Student: What surface does this nanobody cover on its target, a PIN domain-containing protein?
The target sequence is MKVLLDSHAVYWWTIGSDRLSLTARSLIEDKANTILVSAVSFYELDNKMRLKKLDLKPQELRAAVSASGLQTLAITDLHAELAAAFEWDHRDPWDRILAAQARLEHCALVSVDGAFDAVLHKRVW
The starting nanobody is QVQLQESGGGLVQPGGSLRLSCAASGTVNDRAIKGWYRQAPGKERELVASIYFFGATYYAESVEGRFTISRDNVKNTLYLQMNSLKPEDTAMYYCRDYDSGSWGQGTQVTVSS

In silico complex, binder last:
Amino acid sequence: MKVLLDSHAVYWWTIGSDRLSLTARSLIEDKANTILVSAVSFYELDNKMRLKKLDLKPQELRAAVSASGLQTLAITDLHAELAAAFEWDHRDPWDRILAAQARLEHCALVSVDGAFDAVLHKRVW
Amino acid sequence: QVQLQESGGGLVQPGGSLRLSCAASGTVNDRAIKGWYRQAPGKERELVASIYFFGATYYAESVEGRFTISRDNVKNTLYLQMNSLKPEDTAMYYCRDYDSGSWGQGTQVTVSS
């Protein structure tokens, strides 16, 4: 199963937080699954680290991603095109790119945010 | 709630070694990343080392090769083995549980001739 994590799920996995749902944790730990982390999430989390809103270091984030066997997912022009085209009232550009990536890469999206249900068939939490 | 208590600090000569311990009690999340930070007088608290449940580690460049972080989940204890200590390592050392955001009270390490 291919799974894309939203930025909160990446963060909570990285720090080992109990705020990550049991469903999300089970998906990430199942070696049969392919787990993707978008460049969107690296940007959002690195930006918060730069602003000192998170005490995590970028190297700690990358170490967790590598040690967990998570795969990185670049943003393509096709991802951007679909993100812009969604008939969706949600204006957050990062969420729109994540939704487009989930659709085009055929992923379930791991996210607590029900707003994604407007444009995605498979959100899990 | 997680309570953290550091120990093992002290006065040591340059080139010496110390082993810090951090005992955790309360509702401990064994999966949470744990870390050691330090703060010298007049400076910001800085990350020294961190360790994941999976055994992966991170070290600040200034301590790599000299310090080793480890954890014992049976004893709920985090360790920092500090070798080849330098005067620059003088600081209050704190442990942290990244999930709860809890800090210990700190243990002083002083490296002086």

Tutor: It covers two stretches of helix and loop, one around target W13 to R19, with R25 and E29 nearby, and another from D55 to S68. They mix hydrophobic side chains with charged ones. Numbering is sequential along each chain, without an antibody scheme. Every structure and binding change here is computed, not measured.

Student: The starting design is our reference. Binder A32, in CDR1, only grazes target I15 and G16. Should I expect A32L to boost binding?

Tutor: No, expect a decline. Leucine still only grazes them. Binder F54 gains packing on target A64, but binder Y98 loses L56 and D99 stops packing on S17, suggesting a small, unfavorable shift in the fit.

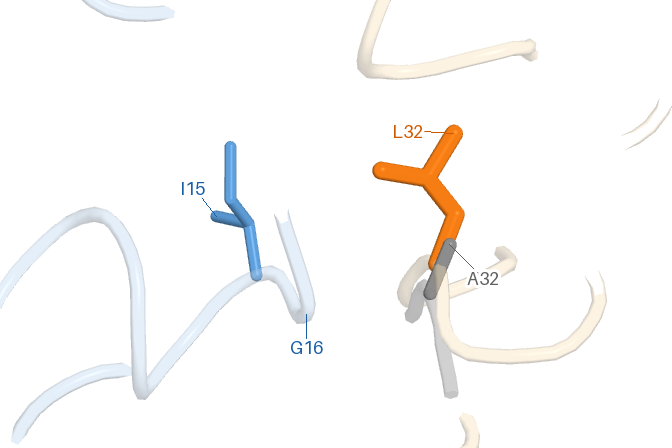
A32L near target I15 and G16, with the old side chain gray, the new one orange and target residues blue. Here and below, any dashes link polar atoms that lie close in one sampled model; the discussion ignores those that don't recur across predictions.

Student: Binder Y98, in CDR3, packs on target I15 and L56 and hydrogen-bonds to E60. Sort Y98F: stronger binder, weaker binder or no change?

Tutor: Weaker binder, by prediction, with no reliable pose. Phenylalanine lacks the hydroxyl that bonds to E60, so that bond probably matters.

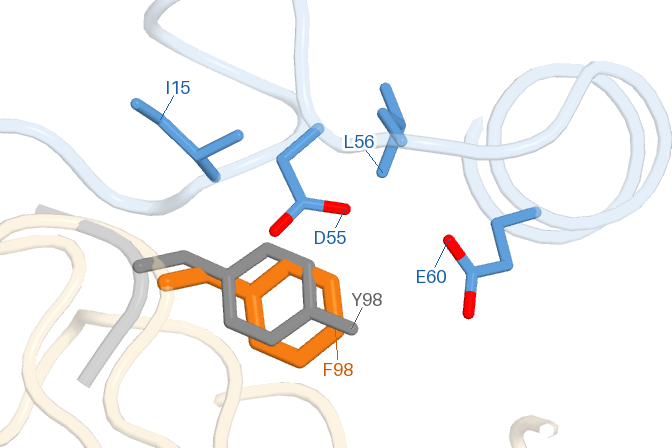
Y98F with target I15, D55, L56 and E60.

Student: In CDR2, Y52 packs on target E60 and A64 and bonds to E60's backbone, while F54 packs on W13. In CDR3, D99 bonds to target S17 and D18's backbone and forms a salt bridge with R19. Can I order Y52R/F54Y/D99H without worrying about losing binding?

Tutor: No, binding likely drops sharply. The complex is too uncertain to read. Losing a packing ring or the salt bridge could hurt, but the edits can't be separated.

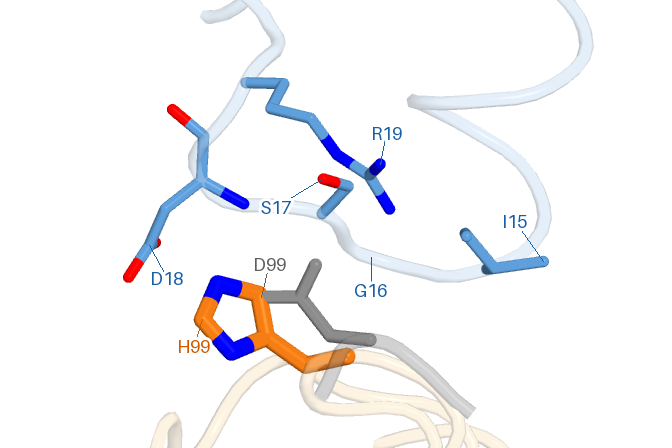
D99H, laid onto the reference pose, beside target S17, D18 and R19.

Student: Binder N29, in CDR1, hydrogen-bonds to target D18 and the G16 backbone. Tell me what N29Q does to affinity.

Tutor: It lowers predicted affinity greatly, and no convincing pose emerges. Glutamine carries the same amide one carbon farther out, so this site may demand asparagine's shorter reach.

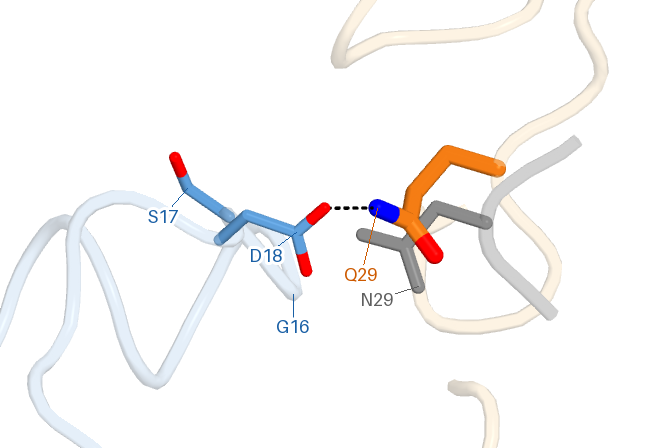
N29Q with target G16, S17 and D18.

Student: Alongside N29's bonds, binder S50 in CDR2 bonds to target E60, and R96 in CDR3 forms a salt bridge with D55. Should I expect a boost from N29D/S50R/R96E?

Tutor: No, expect a steep decline, with no dependable placement. The new acids would face target D18 and D55, and arginine may crowd the space serine occupies. Any of these could contribute.

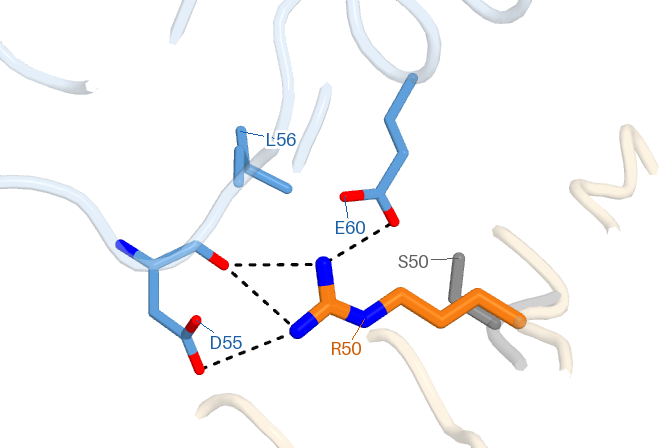
S50R with target D55, L56 and E60.

Student: Binder R31, in CDR1, packs on the like-charged target R25 and pairs with E29. A32 skims I15 and G16, and Y58, in CDR2, packs on Q59 and E60. Which bin takes R31L/A32T/Y58F?

Tutor: Much weaker binder, as modelled, and the pose is unresolved. Leucine cannot keep the E29 salt bridge, though this round doesn't isolate that loss.

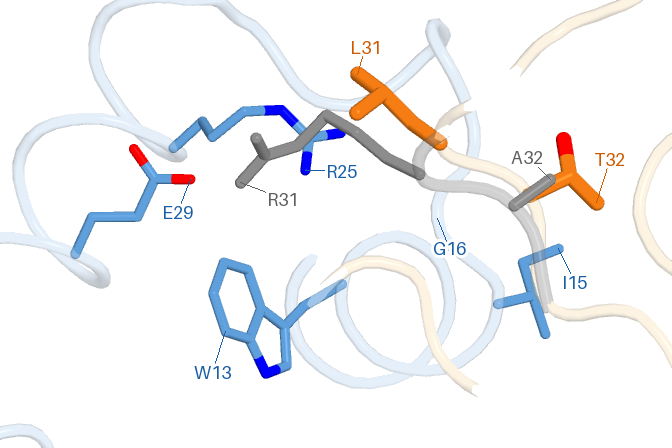
R31L and A32T near target I15, G16, R25 and E29.

Student: Binder I33, in CDR1, packs on target I15, and their backbones hydrogen-bond. R96 pairs with D55, and Y98 bonds to E60. Is I33E/R96P/Y98F safe to order?

Tutor: No, binding likely falls a long way, and the binder finds no clear position. Y98F is already unfavorable alone. Putting charge against hydrophobic I15 and removing the D55 salt bridge plausibly add to the cost.

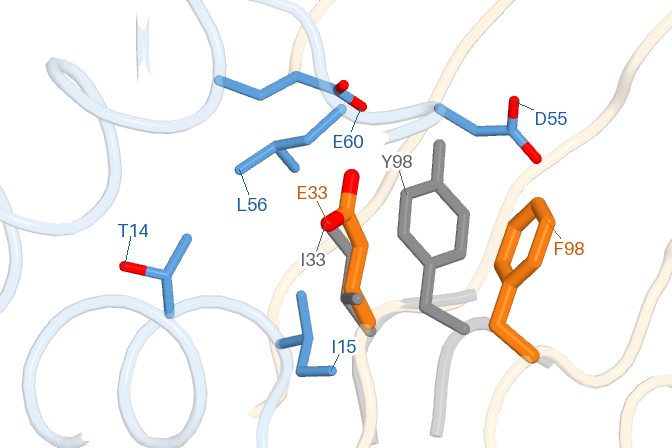
I33E and Y98F, laid onto the reference pose, with target I15, L56 and E60.

Student: Binder Y58 rests on target Q59 and E60. What does Y58F alone do to affinity?

Tutor: It leaves predicted affinity about the same, so the reference stays. The ring keeps Q59 but loses E60. This hydroxyl seems dispensable, and the earlier triple's drop probably involves R31L, A32T or both.

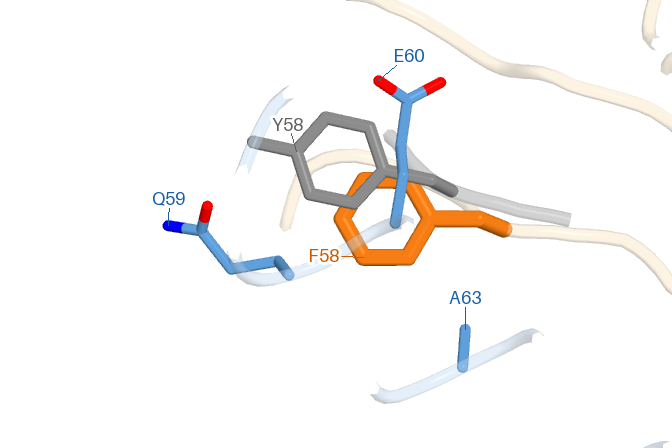
Y58F with target Q59, E60 and A63.

Student: Binder Y52 bonds to target E60's backbone and packs on E60 and A64. Should I expect Y52F to boost binding?

Tutor: Yes, a boost is likely, and this becomes the reference. The hydrogen bond goes, but F52 packs on E60, A63 and A64, and binder F54 gains A64. A plain ring seems to settle better against these small hydrophobic helix residues.

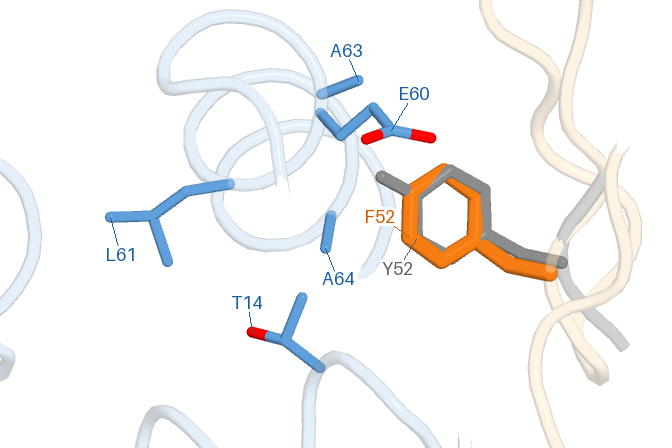
Y52F with target E60, A63 and A64.

Student: Binder R31 lies against target R25, Y58 against Q59 and E60, and Y98 against L56 and E60, bonding to the latter. Stronger, weaker or unchanged for R31H/Y58D/Y98H?

Tutor: Far weaker is the prediction, without a trustworthy pose. Aspartate would bring negative charge near E60, and histidine may fall short of Y98's bonding partner. Their separate effects are unknown.

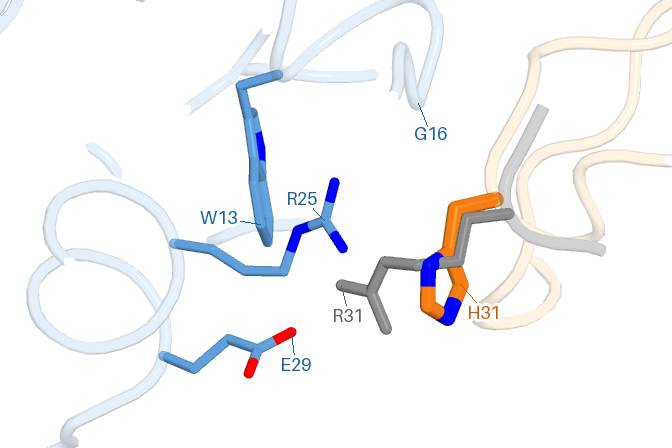
R31H, laid onto the reference pose, near target G16, R25 and E29.

Student: Binder D30, in CDR1, has no consistent target contact. I33 holds target I15 by packing and a backbone bond, and D99 bonds to and packs on S17, near the acidic D18. Can I order D30P/I33M/D99E without losing binding?

Tutor: Yes, binding should improve greatly, and this is the new reference. M33 keeps the backbone bond and packs on target T14, I15, L56 and E60. E99 keeps S17 and adds a bond to D18's backbone. Meanwhile, binder F54 loses A67, and R96 loses a bond to D55's backbone.

Flexible methionine may fill the space between the two stretches, and glutamate offers extra reach. P30 still makes no steady contact but might stiffen CDR1. The credit belongs to the three together.

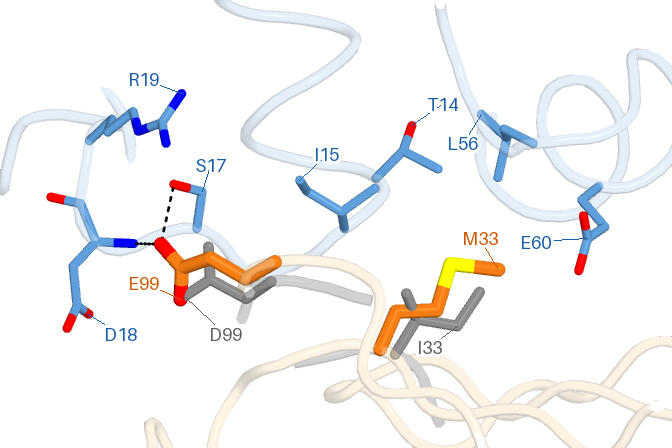
D99E and I33M with target T14, I15, S17, D18, L56 and E60.

Student: Binder M33 now touches target T14, I15, L56 and E60. Tell me what M33W does to affinity.

Tutor: It lowers computed affinity drastically, leaving no credible pose. Tryptophan's rigid double ring is probably too bulky for a space that accepts isoleucine or methionine.

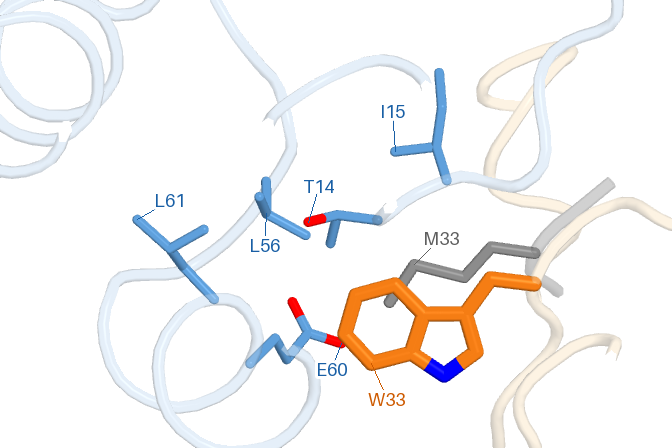
M33W among target T14, I15, L56 and E60.

Student: Binder A32 still just brushes target I15 and G16. Should I expect a boost from A32W?

Tutor: No, expect essentially no change, so the edit isn't kept. W32 packs on and bonds to target D18, and binder N29 also gains a D18 bond. However, N29 and R31 lose their G16 contacts, so the trade may cancel out. It also suggests size alone doesn't explain the leucine result.

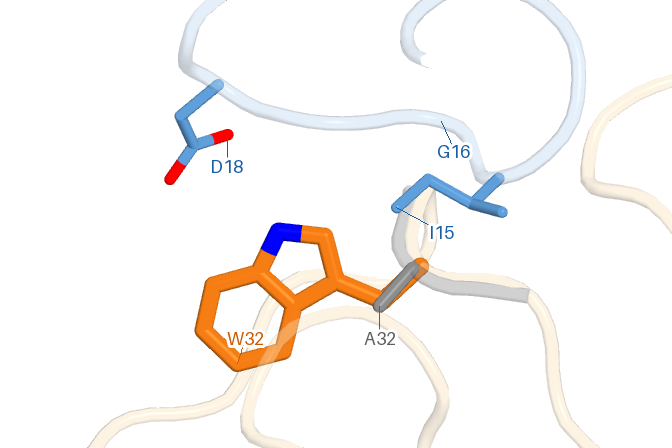
A32W with target I15, G16 and D18.

Student: Binder F52 packs on target T14, E60, A63 and A64, Y58 on Q59 and E60, and Y98 on I15, L56 and its bonding partner E60. How would you sort F52D/Y58H/Y98N?

Tutor: As a much weaker binder in the prediction, with no settled pose. Three large rings give way to smaller polar groups, including an acid beside E60. Lost packing and repulsion are plausible shared causes.

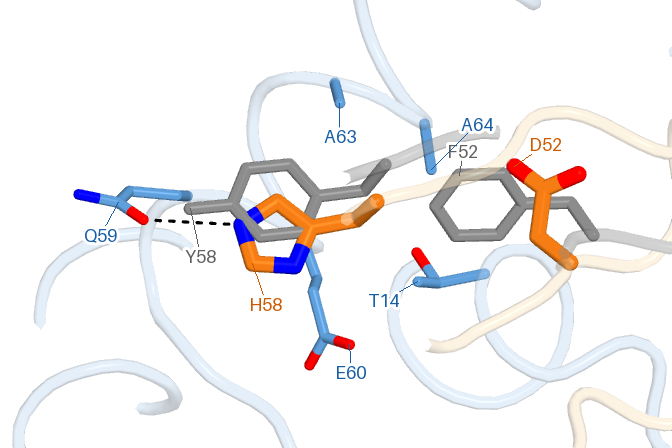
F52D and Y58H with target Q59, E60, A63 and A64.

Student: Binder Y58 still packs on target Q59 and E60. Can I order Y58E without worry?

Tutor: No, binding likely drops. E58 packs on and bonds to Q59, and framework Y37 gains a bond to target D55's backbone, but the E60 contact goes. Phenylalanine loses that contact harmlessly, so the likelier cost is the missing ring or the charge near E60.

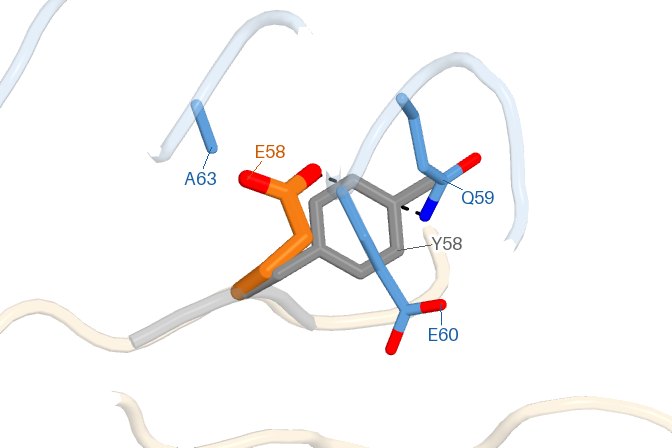
Y58E with target Q59, E60 and A63.

Student: Binder F54 packs on target W13 and A64. What does F54W do to affinity?

Tutor: It lowers predicted affinity. W54 touches the same pair, while binder R31 loses G16 and F52 loses T14. The larger ring may nudge its neighbors away without gaining a partner.

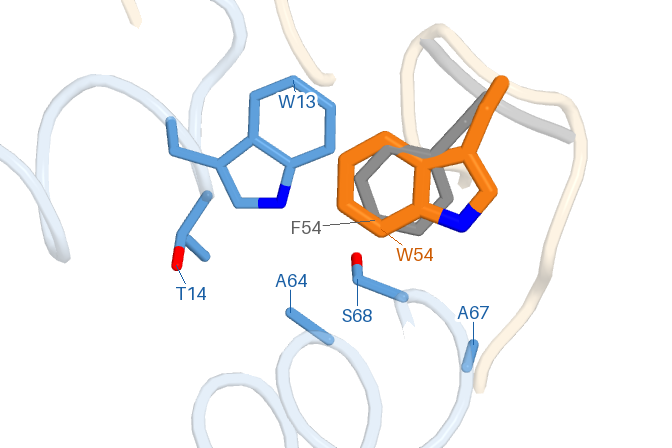
F54W with target W13, T14 and A64.

Student: Binder N29 bonds to target G16's backbone, F52 covers T14, E60, A63 and A64, and Y98 spans I15, L56 and E60. Should I expect N29S/F52L/Y98N to boost binding?

Tutor: No, expect a large decline. S29 merely skims G16 and D18, L52 keeps only A64, and N98 just grazes D55. Binder F54 gains A67, but M33 loses T14 and E60. Together, the smaller side chains seem to leave the interface underfilled.

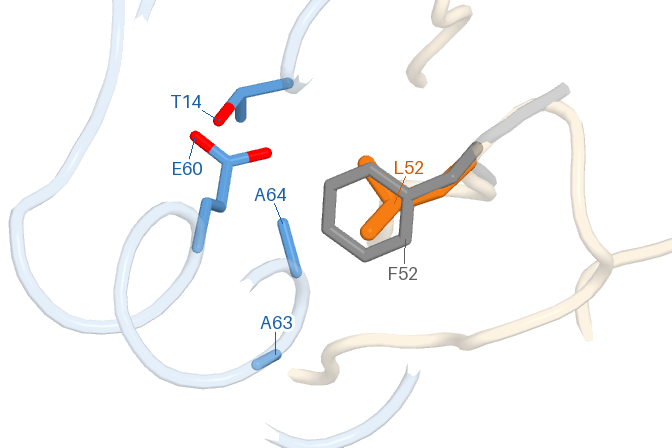
F52L with target T14, E60, A63 and A64.

Student: Binder A32 brushes target I15 and G16, F53 in CDR2 packs on W13 and G16, and Y58 on Q59 and E60. Which bin takes A32F/F53Y/Y58N?

Tutor: Far weaker binder, as computed. F32 packs on G16, S17 and D18, Y53 trades W13 for R25, and N58 bonds to Q59 and packs on A63. Binder N29 and R31 lose G16. The new contacts apparently can't repay those lost, though no single edit is isolated.

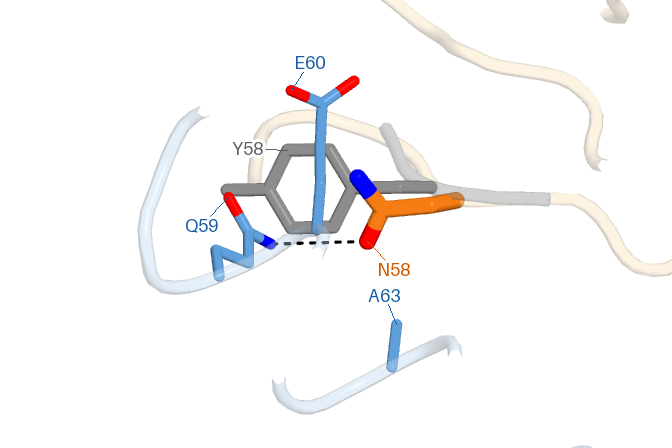
Y58N with target Q59, E60 and A63.

Student: Which design comes out best overall?

Tutor: The one carrying D30P/I33M/Y52F/D99E, predicted to bind far better than the start, with a confidently modelled interface.
Its sequence is QVQLQESGGGLVQPGGSLRLSCAASGTVNPRAMKGWYRQAPGKERELVASIFFFGATYYAESVEGRFTISRDNVKNTLYLQMNSLKPEDTAMYYCRDYESGSWGQGTQVTVSS

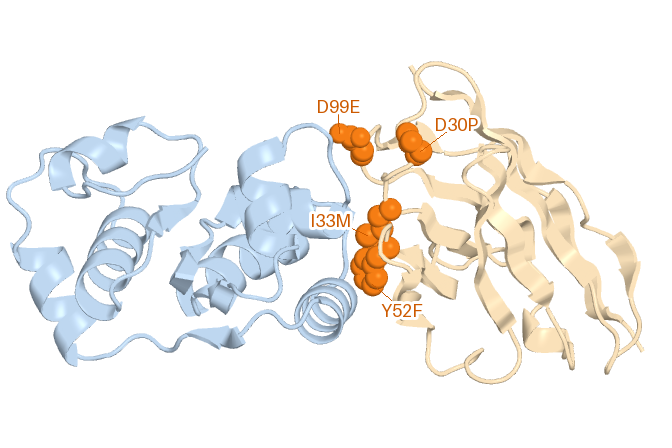
The final complex, with the target pale blue, the binder pale orange and side chains that differ from the start as orange spheres.

Student: What does this target want from a binder?

Tutor: The predictions favor close-fitting hydrophobic packing supported by well-placed polar groups. On the binder, that means flexible M33 against target I15 and L56, F52 on the A63 and A64 helix face, and F53 and F54 against W13. Position 58 suits either tyrosine or phenylalanine beside Q59.

They also favor Y98's hydroxyl for target E60 and N29's short amide for the G16 backbone. The best design has binder S50 bonding to E60, R96 pairing with D55, E99 reaching S17 and D18, R31 and L47 adding packing, and P30 in CDR1, though none is tested alone.

They argue against tryptophan at binder 33 or 54, leucine at 32, a longer amide at 29, an acid at 58, and swapping several interface rings for small polar residues. An extra hydrogen bond alone doesn't ensure better predicted binding.